The target is a helix-turn-helix protein from Oscillospiraceae.

Target sequence: MRDLNKDFGAAVSEARRKLGLAQVGLAEELGKTDRSISDMENGKTTPKLDTVALFARRLGISVDAVIHDAPQGDVPFCVKQFFSGMSEEEASRYIRLCEDAQKLHEKT

Starting binder sequence: GKAEIQERTTAIYMGAAKRLEAAAEKATTKEAFYKTAFQVDDLASGYYQLFPNEEELSPSARELVSRMRSLGAKLQKKINQ

Structure prediction before any mutation:
């Protein structure tokens, strides 16, 4: 089973570094201590939802990507548009259709 | 004991911190400032995991923590310039 606190902490570390922020710099911006940033990045804390949102908004982290063990970054706009507002049940039908199409292509 | 282990560990981390201070003095590019700053973060994180109780830090351990924080702040200023 994956440790989401470690996974989120890793996402925080990577995003912070990409933005050119040292831990002390991020701590100053968020009104936290460098030690609390360090603890979060190393998965030593279980942050409350408000804390997760604070870091995700500041650093541009997709929490959904962390939960699904997916790369950080924008899903292509056309994909977002196609699935926007769609129920999980309906989206699953389209995904299955795409998977079936891939199997037919592989057989040719 | 515990105090002896902390003293020996602090000396090792102080050596590493001093090497990072020297690297910071030699750095001339933003990429080098980033690299050094992130190495300071990793060093500090490793130390905090070994000695999680701040109240139990000796004077030498507190000096080490202060040096790492100060170095990180200096590097952040250079990154921001």
């Amino acid at each position: 089973m994956r440790d989401l606190n470690k996974d989120f902490g890793a996402a925080v570390s990577e995003a912070r570094r990409k933005l050119g922020l040292a831990q002390v710099g991020l701590a100053e911006e968020l009104g936290k201590t460098d030690r609390s940033i360090s603890d979060m990045e190393n998965g030593k804390t279980t942050p409350k939802l408000d804390t997760v949102a604070l870091f995700a908004r500041r650093l541009g982290i997709s929490v959904d990507a962390v939960i699904h063990d997916a790369p950080q970054g924008d899903v292509p706009f056309c994909v977002k548009q196609f699935f926007s507002g769609m129920s999980e049940e309906e989206a699953s039908r389209y995904i299955r259709l795409c998977e079936d199409a891939q199997k037919l292509h592989e057989k040719t | 004991g515990k105090a002896e282990i902390q003293e020996r560990t602090t000396a090792i981390y102080m050596g590493a911190a001093k090497r990072l201070e020297a690297a910071a003095e030699k750095a001339t590019t933003k990429e080098a400032f980033y690299k050094t700053a992130f190495q300071v973060d990793d060093l500090a994180s490793g130390y905090y995991q070994l000695f999680p109780n701040e109240e139990e830090l000796s004077p030498s351990a507190r000096e080490l923590v202060s040096r790492m924080r100060s170095l990180g702040a200096k590097l952040q200023k250079k990154i921001n310039q």

All structures and binding effects described here are computed, and none has been measured.

What does p.Ala73Leu do in binder helix 3, where the alanine only grazes target Val24?

Result: Predicted affinity is higher, and this variant becomes the parent sequence for the next step. Leu73 rests against target Val24, probably filling hydrophobic space that alanine leaves open. Binder Ser45 also gains a hydrogen bond to target Gln23.

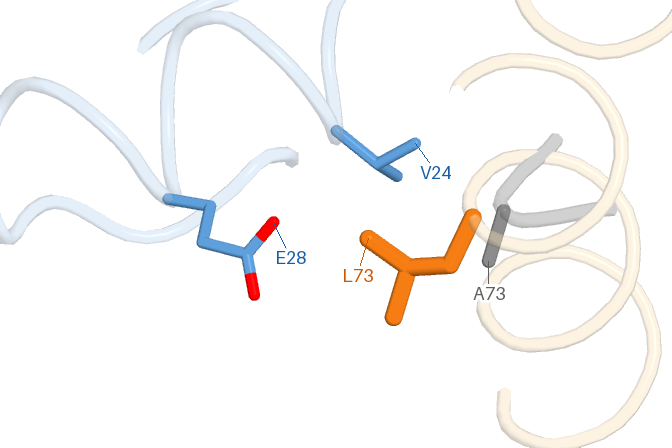
The p.Ala73Leu site with target Val24 and Glu28, showing the old side chain in gray, the new one in orange and target residues in blue. Each close-up shows one of several predicted models, with close polar atoms joined by dashes; the text counts only contacts that most of the models share.

Binder Asp41 forms a salt bridge with target Arg16, the Pro52 backbone hydrogen-bonds to target Arg35, and Arg69 pairs with target Asp34. How does p.Asp41Gln + p.Pro52Gln + p.Arg69Asn fare?

Result: The calculation strongly disfavors it and cannot place the binder reliably, so the parent sequence stays. Losing both charge pairs is a plausible cause, though no replacement is isolated.

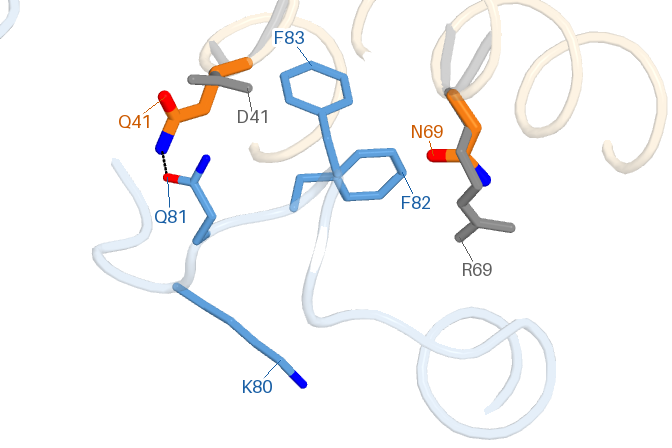
Replacements p.Asp41Gln and p.Arg69Asn, with the old binder overlaid on the new pose and target Lys80, Gln81, Phe82 and Phe83 drawn.

What follows from p.Ala37Leu, at a binder helix 2 position in faint contact with target Ala22?

Result: Predicted affinity is lower, and the replacement is dropped. Leu37 sits against target Ala22, but binder Ser45 loses its bond to target Gln23, and binder Gln49 leaves target Lys44. The added bulk may shift the helix.

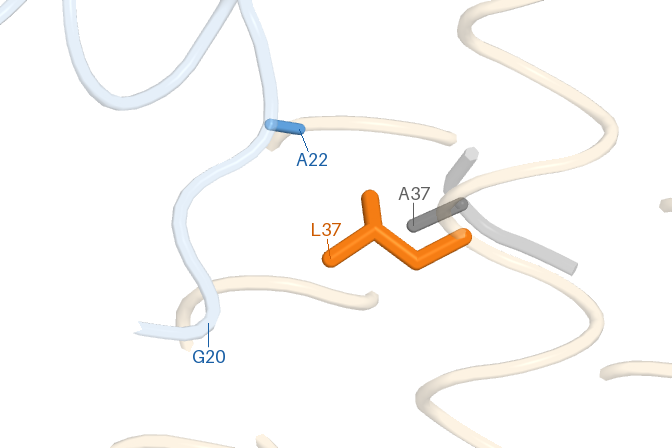
The p.Ala37Leu site beside target Gly20 and Ala22.

Binder Tyr48 hydrogen-bonds to target Asp34 and lies against it, Arg35 and Ser38, while the backbone of binder loop residue Phe51 bonds to that arginine. What about p.Tyr48Glu + p.Phe51Glu?

Result: The pair is predicted to destabilize the complex greatly and is discarded. No dependable binding mode emerges. Glu48 lacks the ring's broad surface and may repel target Asp34.

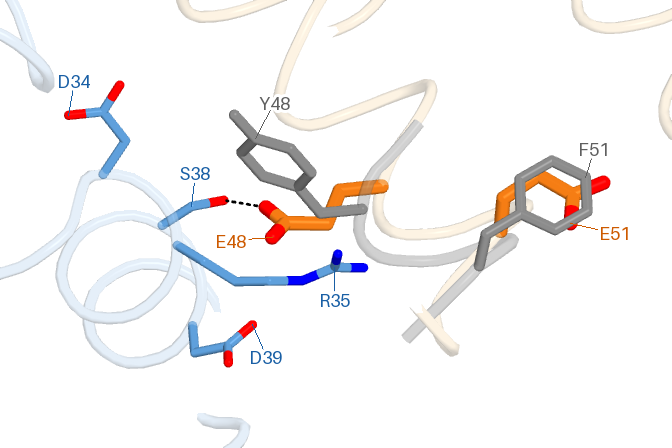
Replacements p.Tyr48Glu and p.Phe51Glu with target Asp34, Arg35, Ser38 and Asp39.

Asn80, in binder helix 3, has no persistent partner on the target. What is the effect of p.Asn80Lys?

Result: Predicted affinity is much lower, so asparagine stays. Lys80 merely brushes target Glu29, which does not explain the loss.

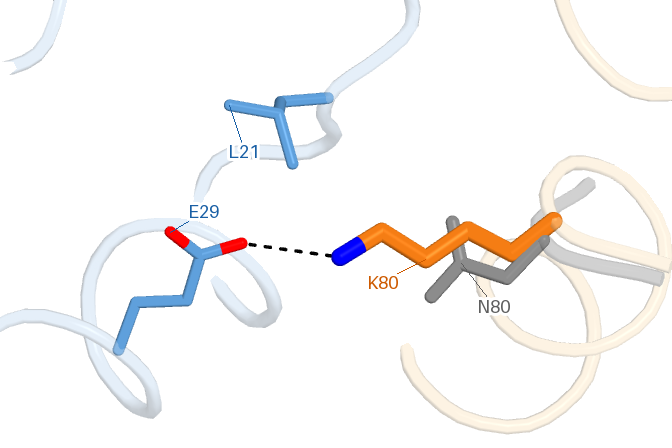
The p.Asn80Lys site with target Leu21 and Glu29.

Along binder helix 2, Asp41 engages target Arg16, Ala22 and Gln23, Tyr48 meets target Asp34, Arg35 and Ser38, and Gln49 touches target Lys44. What happens with p.Asp41Ser + p.Tyr48Gln + p.Gln49Glu?

Result: This step is heavily disfavored by the calculation and is not kept. The binder's placement becomes uncertain, perhaps because a salt bridge and an aromatic contact disappear together.

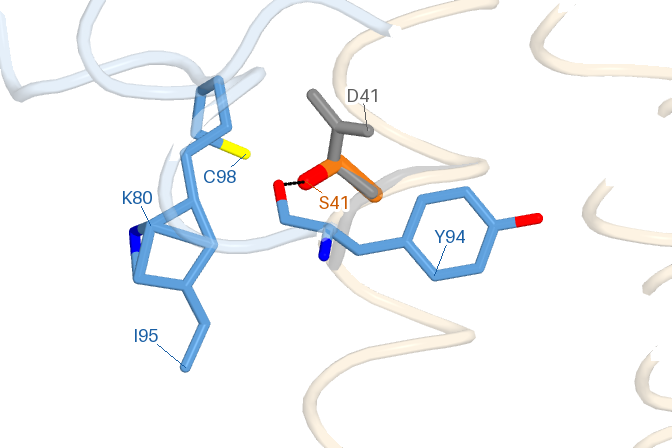
Replacement p.Asp41Ser, with the old binder overlaid on the new pose and target Lys80, Tyr94, Ile95 and Cys98 drawn.

Binder Tyr34 lies against target Gly20, while Ala37 and Gly72 lightly touch target Ala22 and Val24, respectively. How does p.Tyr34Lys + p.Ala37Leu + p.Gly72Ala compare?

Result: The combination is predicted to stabilize the complex and becomes the parent sequence. Lys34 hydrogen-bonds to the backbone of target Lys18, Leu37 covers target Ala22, and Ala72 skims target Ala22 and Val24. Leu37 alone is disfavored, so its companions seem to offset or accommodate it.

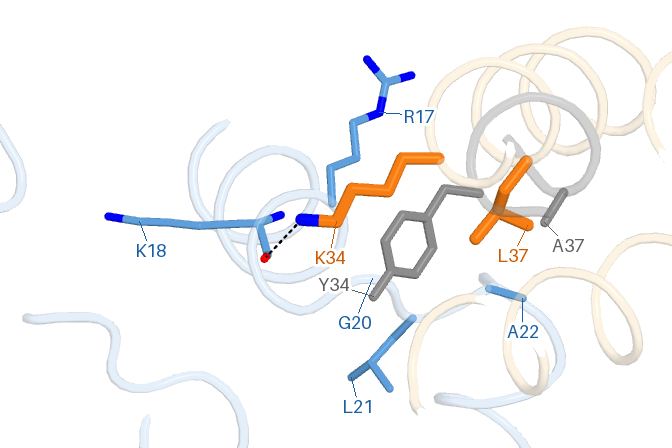
Replacements p.Tyr34Lys and p.Ala37Leu with target Arg17, Lys18, Gly20, Leu21 and Ala22.

What comes of p.Tyr48Ser + p.Glu54Asp, given that Tyr48 contacts target Asp34 and Arg35, and binder loop residue Glu54 forms a salt bridge with that arginine?

Result: Predicted affinity is far lower, with no trustworthy docking, and the variant is set aside. Serine probably cannot cover the ring's footprint, and aspartate keeps the charge but has less reach.

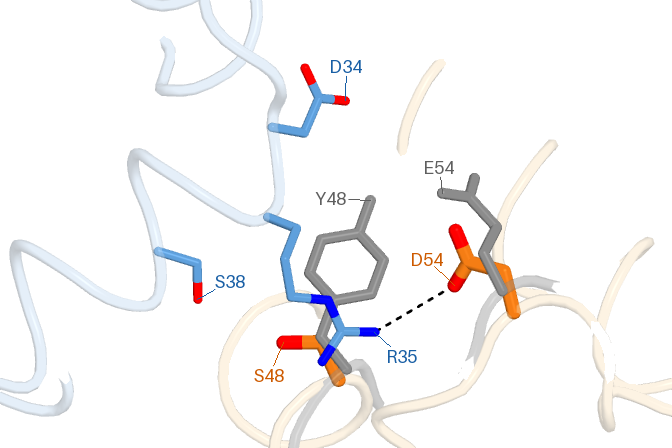
Replacements p.Tyr48Ser and p.Glu54Asp with target Asp34, Arg35 and Ser38.

The binder's Leu37 and Leu73 rest on target Ala22 and Val24, respectively. What does p.Leu37Gln + p.Leu73Phe do?

Result: The calculation strongly disfavors the pair and leaves the binding geometry unresolved, so both leucines stay. Glutamine may be too polar for this patch, or phenylalanine too bulky.

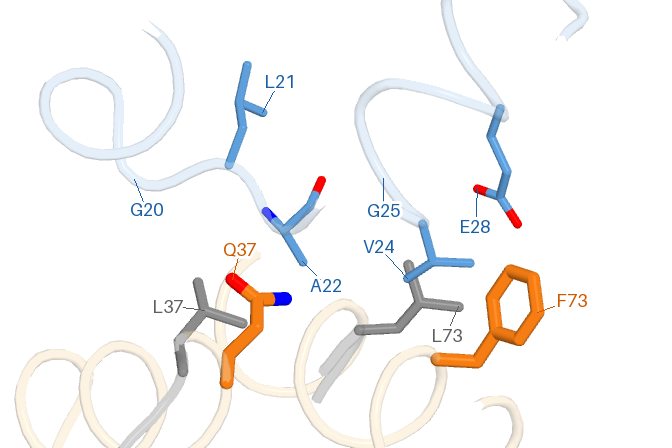
Replacements p.Leu37Gln and p.Leu73Phe with target residues including Ala22, Val24 and Glu28.

Binder Phe38 leans on target Arg17, and binder Asp41 bonds to target Arg16 and the backbone of target Gln23. How does p.Phe38Thr + p.Asp41Gln turn out?

Result: It is predicted to destabilize the complex severely, yields no reliable arrangement, and is dropped. Glutamine can form hydrogen bonds but not a salt bridge, which may account for the loss.

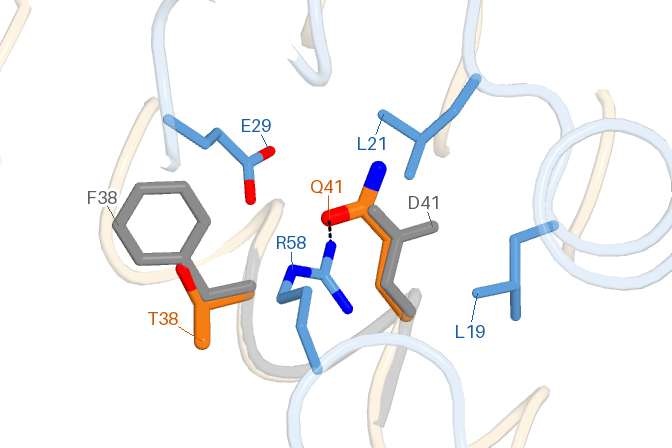
Replacements p.Phe38Thr and p.Asp41Gln, with the old binder overlaid on the new pose and target Leu19, Leu21, Glu29 and Arg58 drawn.

What happens with p.Ala72Gly, where binder helix 3 lightly touches target Ala22 and Val24?

Result: Predicted affinity is much lower, so Ala72 remains. Glycine keeps the faint contacts, but binder Lys34 loses its bond to target Lys18. This step isolates the value of the methyl group, which probably steadies the helix compared with flexible glycine.

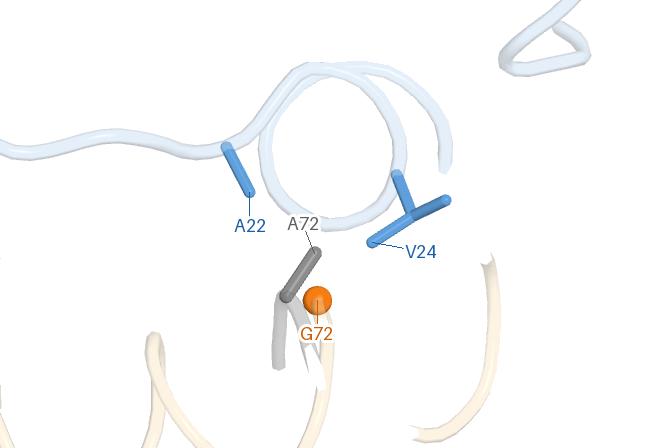
The p.Ala72Gly site with target Ala22 and Val24.

Binder Phe38 meets target Arg17 through its side chain, while binder Phe51 meets target Arg35 through its backbone. What about p.Phe38Ala + p.Phe51Gln?

Result: Predicted affinity is essentially unchanged, and the parent sequence is retained. Ala38 hardly reaches target Arg17, and binder Glu54 loses its salt bridge, but Gln51 preserves the backbone bond and binder Tyr48 adds one to target Arg35. Neither phenylalanine seems essential, which points toward Tyr48 and Asp41 as the costlier losses in the earlier pairs.

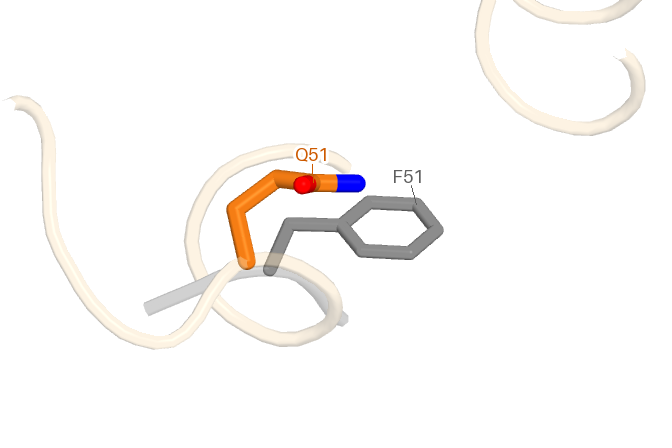
The p.Phe51Gln site, with no target residue near enough to draw.

How does p.Leu37Ile fare where the binder's leucine covers target Ala22?

Result: The calculation disfavors it, and leucine stays. Ile37 still covers target Ala22, but binder Gln76 no longer rests on that residue, and binder Lys34 trades its bond to target Lys18 for contact with target Gly20. Branching nearer the backbone may disturb these neighbors.

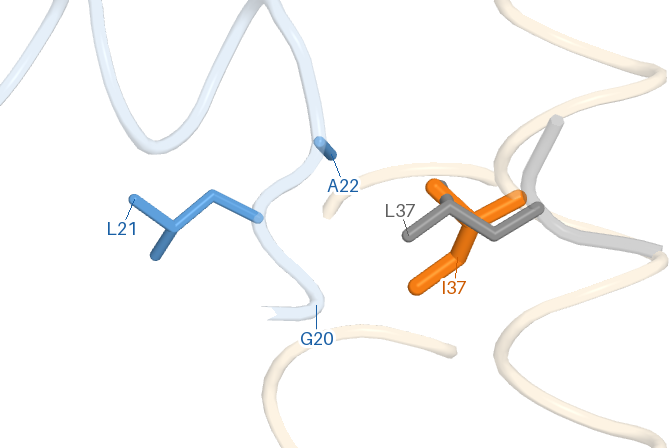
The p.Leu37Ile site with target Gly20, Leu21 and Ala22.

Binder Lys34 bonds to the backbone of target Lys18, Ala72 skims target Ala22 and Val24, and Leu73 presses on that valine. What follows from p.Lys34Leu + p.Ala72Gly + p.Leu73Ala?

Result: Predicted affinity is far lower, and none is kept. Leu34 lies against target Gly20 without the hydrogen bond, Gly72 retains light contacts, and Ala73 scarcely reaches target Val24. Undoing the individually favored Ala72 and Leu73 likely explains much of this.

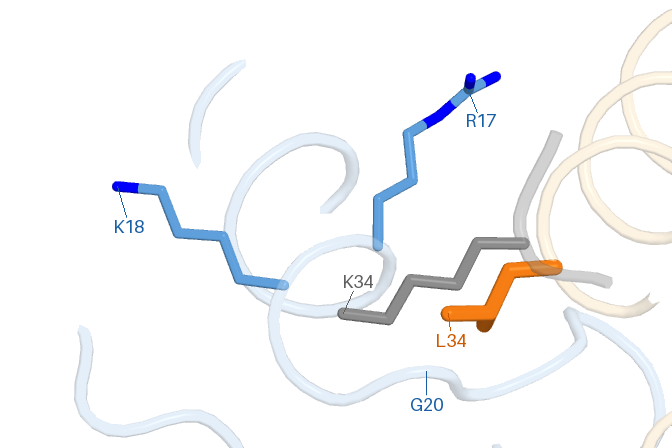
The p.Lys34Leu site with target Arg17, Lys18 and Gly20.

Ala44 in binder helix 2 has no lasting target contact, and binder Asn80 now hydrogen-bonds to the backbone of target Gly20. What does p.Ala44Leu + p.Asn80Lys do?

Result: The pair is favored by the calculation and enters the parent sequence. Leu44 grazes target Asp34, Lys80 has no regular partner, and binder Leu73 gains contact with target Glu28. Since Lys80 alone is strongly disfavored in an earlier background, Leu44 or the intervening replacements may make the difference.

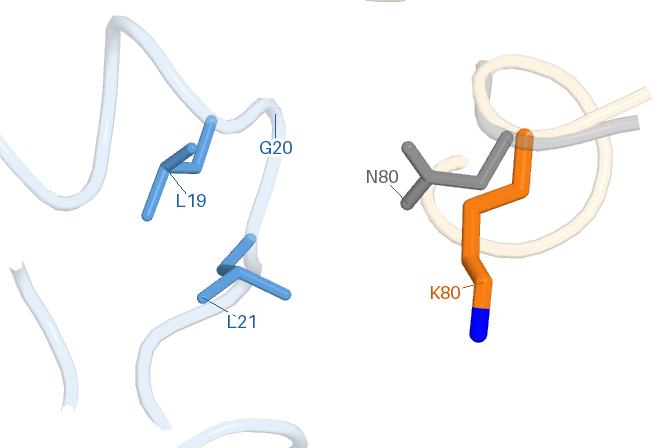
The p.Asn80Lys site with target Leu19, Gly20 and Leu21.

Arg8 in binder helix 1 lacks a consistent target contact, whereas Leu37 covers target Ala22 and Leu73 meets target Val24 and Glu28. How does p.Arg8Met + p.Leu37Ala + p.Leu73Gly compare?

Result: This step is predicted to destabilize the complex greatly and is discarded. Met8 finds no partner, while Ala37 and Gly73 only brush target Ala22 and Val24. Lost hydrophobic contact and a more flexible helix 3 are likely causes.

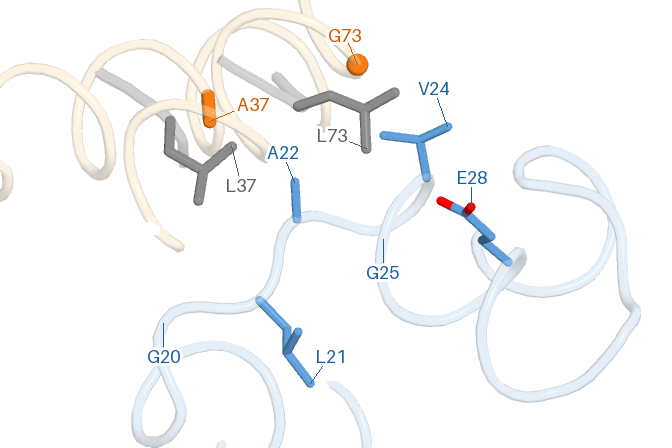
Replacements p.Leu37Ala and p.Leu73Gly with target residues including Ala22, Val24 and Glu28.

Binder Lys2 has no regular target partner, Lys34 now only skims target Arg17, Lys18 and Gly20, and Leu73 sits on target Val24 and Glu28. What comes of p.Lys2Glu + p.Lys34Met + p.Leu73Gly?

Result: Much lower predicted affinity leaves the parent sequence in place. Met34 grazes target Arg17, and neither Glu2 nor Gly73 holds a target contact. Removing Leu73 is again the main suspect, though it is not isolated here.

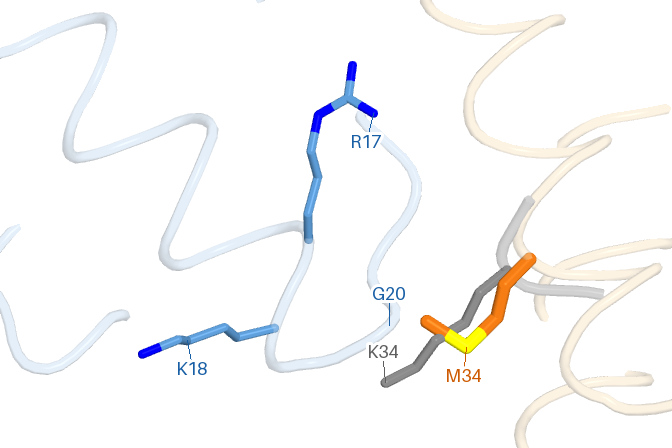
The p.Lys34Met site with target Arg17, Lys18 and Gly20.

What is the effect of p.Ser60Glu, at a binder helix 3 position without a persistent target contact?

Result: Predicted affinity is about the same, and serine is kept. Glu60 also finds no partner, so its charge presumably matters little to the interface.

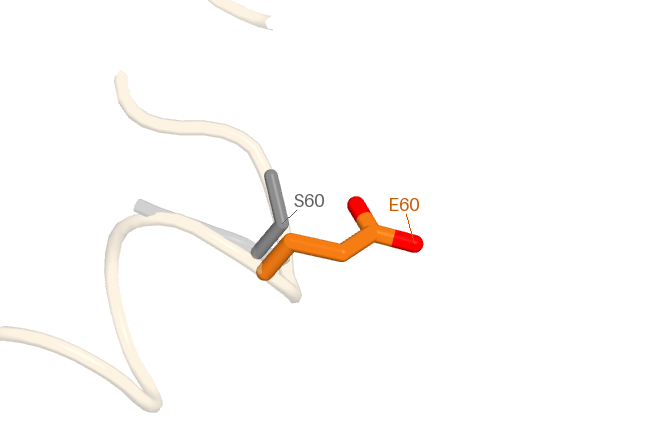
The p.Ser60Glu site, with no target residue within drawing range.

Binder Leu37 covers target Ala22, Tyr48 engages target Asp34 and Arg35, and Glu54 pairs with that arginine. What happens with p.Leu37Glu + p.Tyr48Arg + p.Glu54Asp?

Result: The calculation heavily disfavors the set and settles on no clear binding mode, so it is dropped. Glu37 may bring charge into a nonpolar contact, Arg48 may repel target Arg35, and Asp54 may fall short of it.

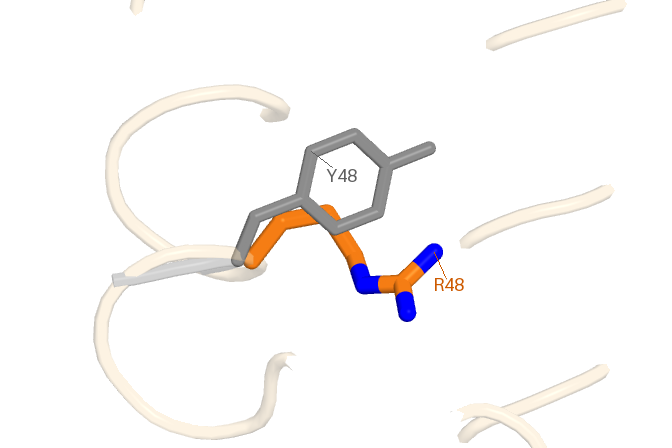
Replacement p.Tyr48Arg, with the old binder overlaid on the new pose and no target residue near enough to draw.

The best design overall carries p.Tyr34Lys + p.Ala37Leu + p.Ala44Leu + p.Gly72Ala + p.Ala73Leu + p.Asn80Lys. Its predicted affinity is far higher than that of the starting binder, and its interface is modelled with confidence.

Final binder sequence: GKAEIQERTTAIYMGAAKRLEAAAEKATTKEAFKKTLFQVDDLLSGYYQLFPNEEELSPSARELVSRMRSLALKLQKKIKQ

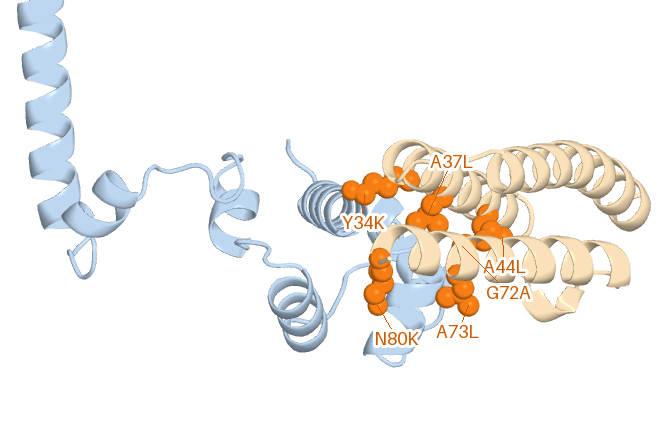
The whole final complex, with the target pale blue, the binder pale orange and side chains that differ from the start as orange spheres.

What does this target want from a binder?

The predictions favor polar anchors along binder helix 2: an acidic Asp41 for target Arg16 and the Gln23 backbone, and an aromatic, hydrogen-bonding Tyr48 for target Asp34 and Arg35. Every variant replacing either is strongly disfavored, although each also carries other replacements. In the final model, binder Asp42, Glu54 and Arg69 add salt bridges to target Arg17, Arg35 and Asp34, respectively. Binder Ser45 hydrogen-bonds to target Gln23 and Ser38, and binder Gln76 to the backbone of target Ala22.

Around target Ala22 and Val24, the calculation prefers fitted aliphatic side chains, with the clearest evidence for binder Leu73 and Ala72. At binder position 37 it prefers leucine to isoleucine, but Leu37 and Lys80 are favored only when introduced with other replacements. Binder positions 38, 51 and 60 appear more tolerant. The predictions argue against glycine at binder positions 72 or 73, neutralizing Asp41, removing the Tyr48 ring and, less certainly, putting polar or charged side chains at position 37.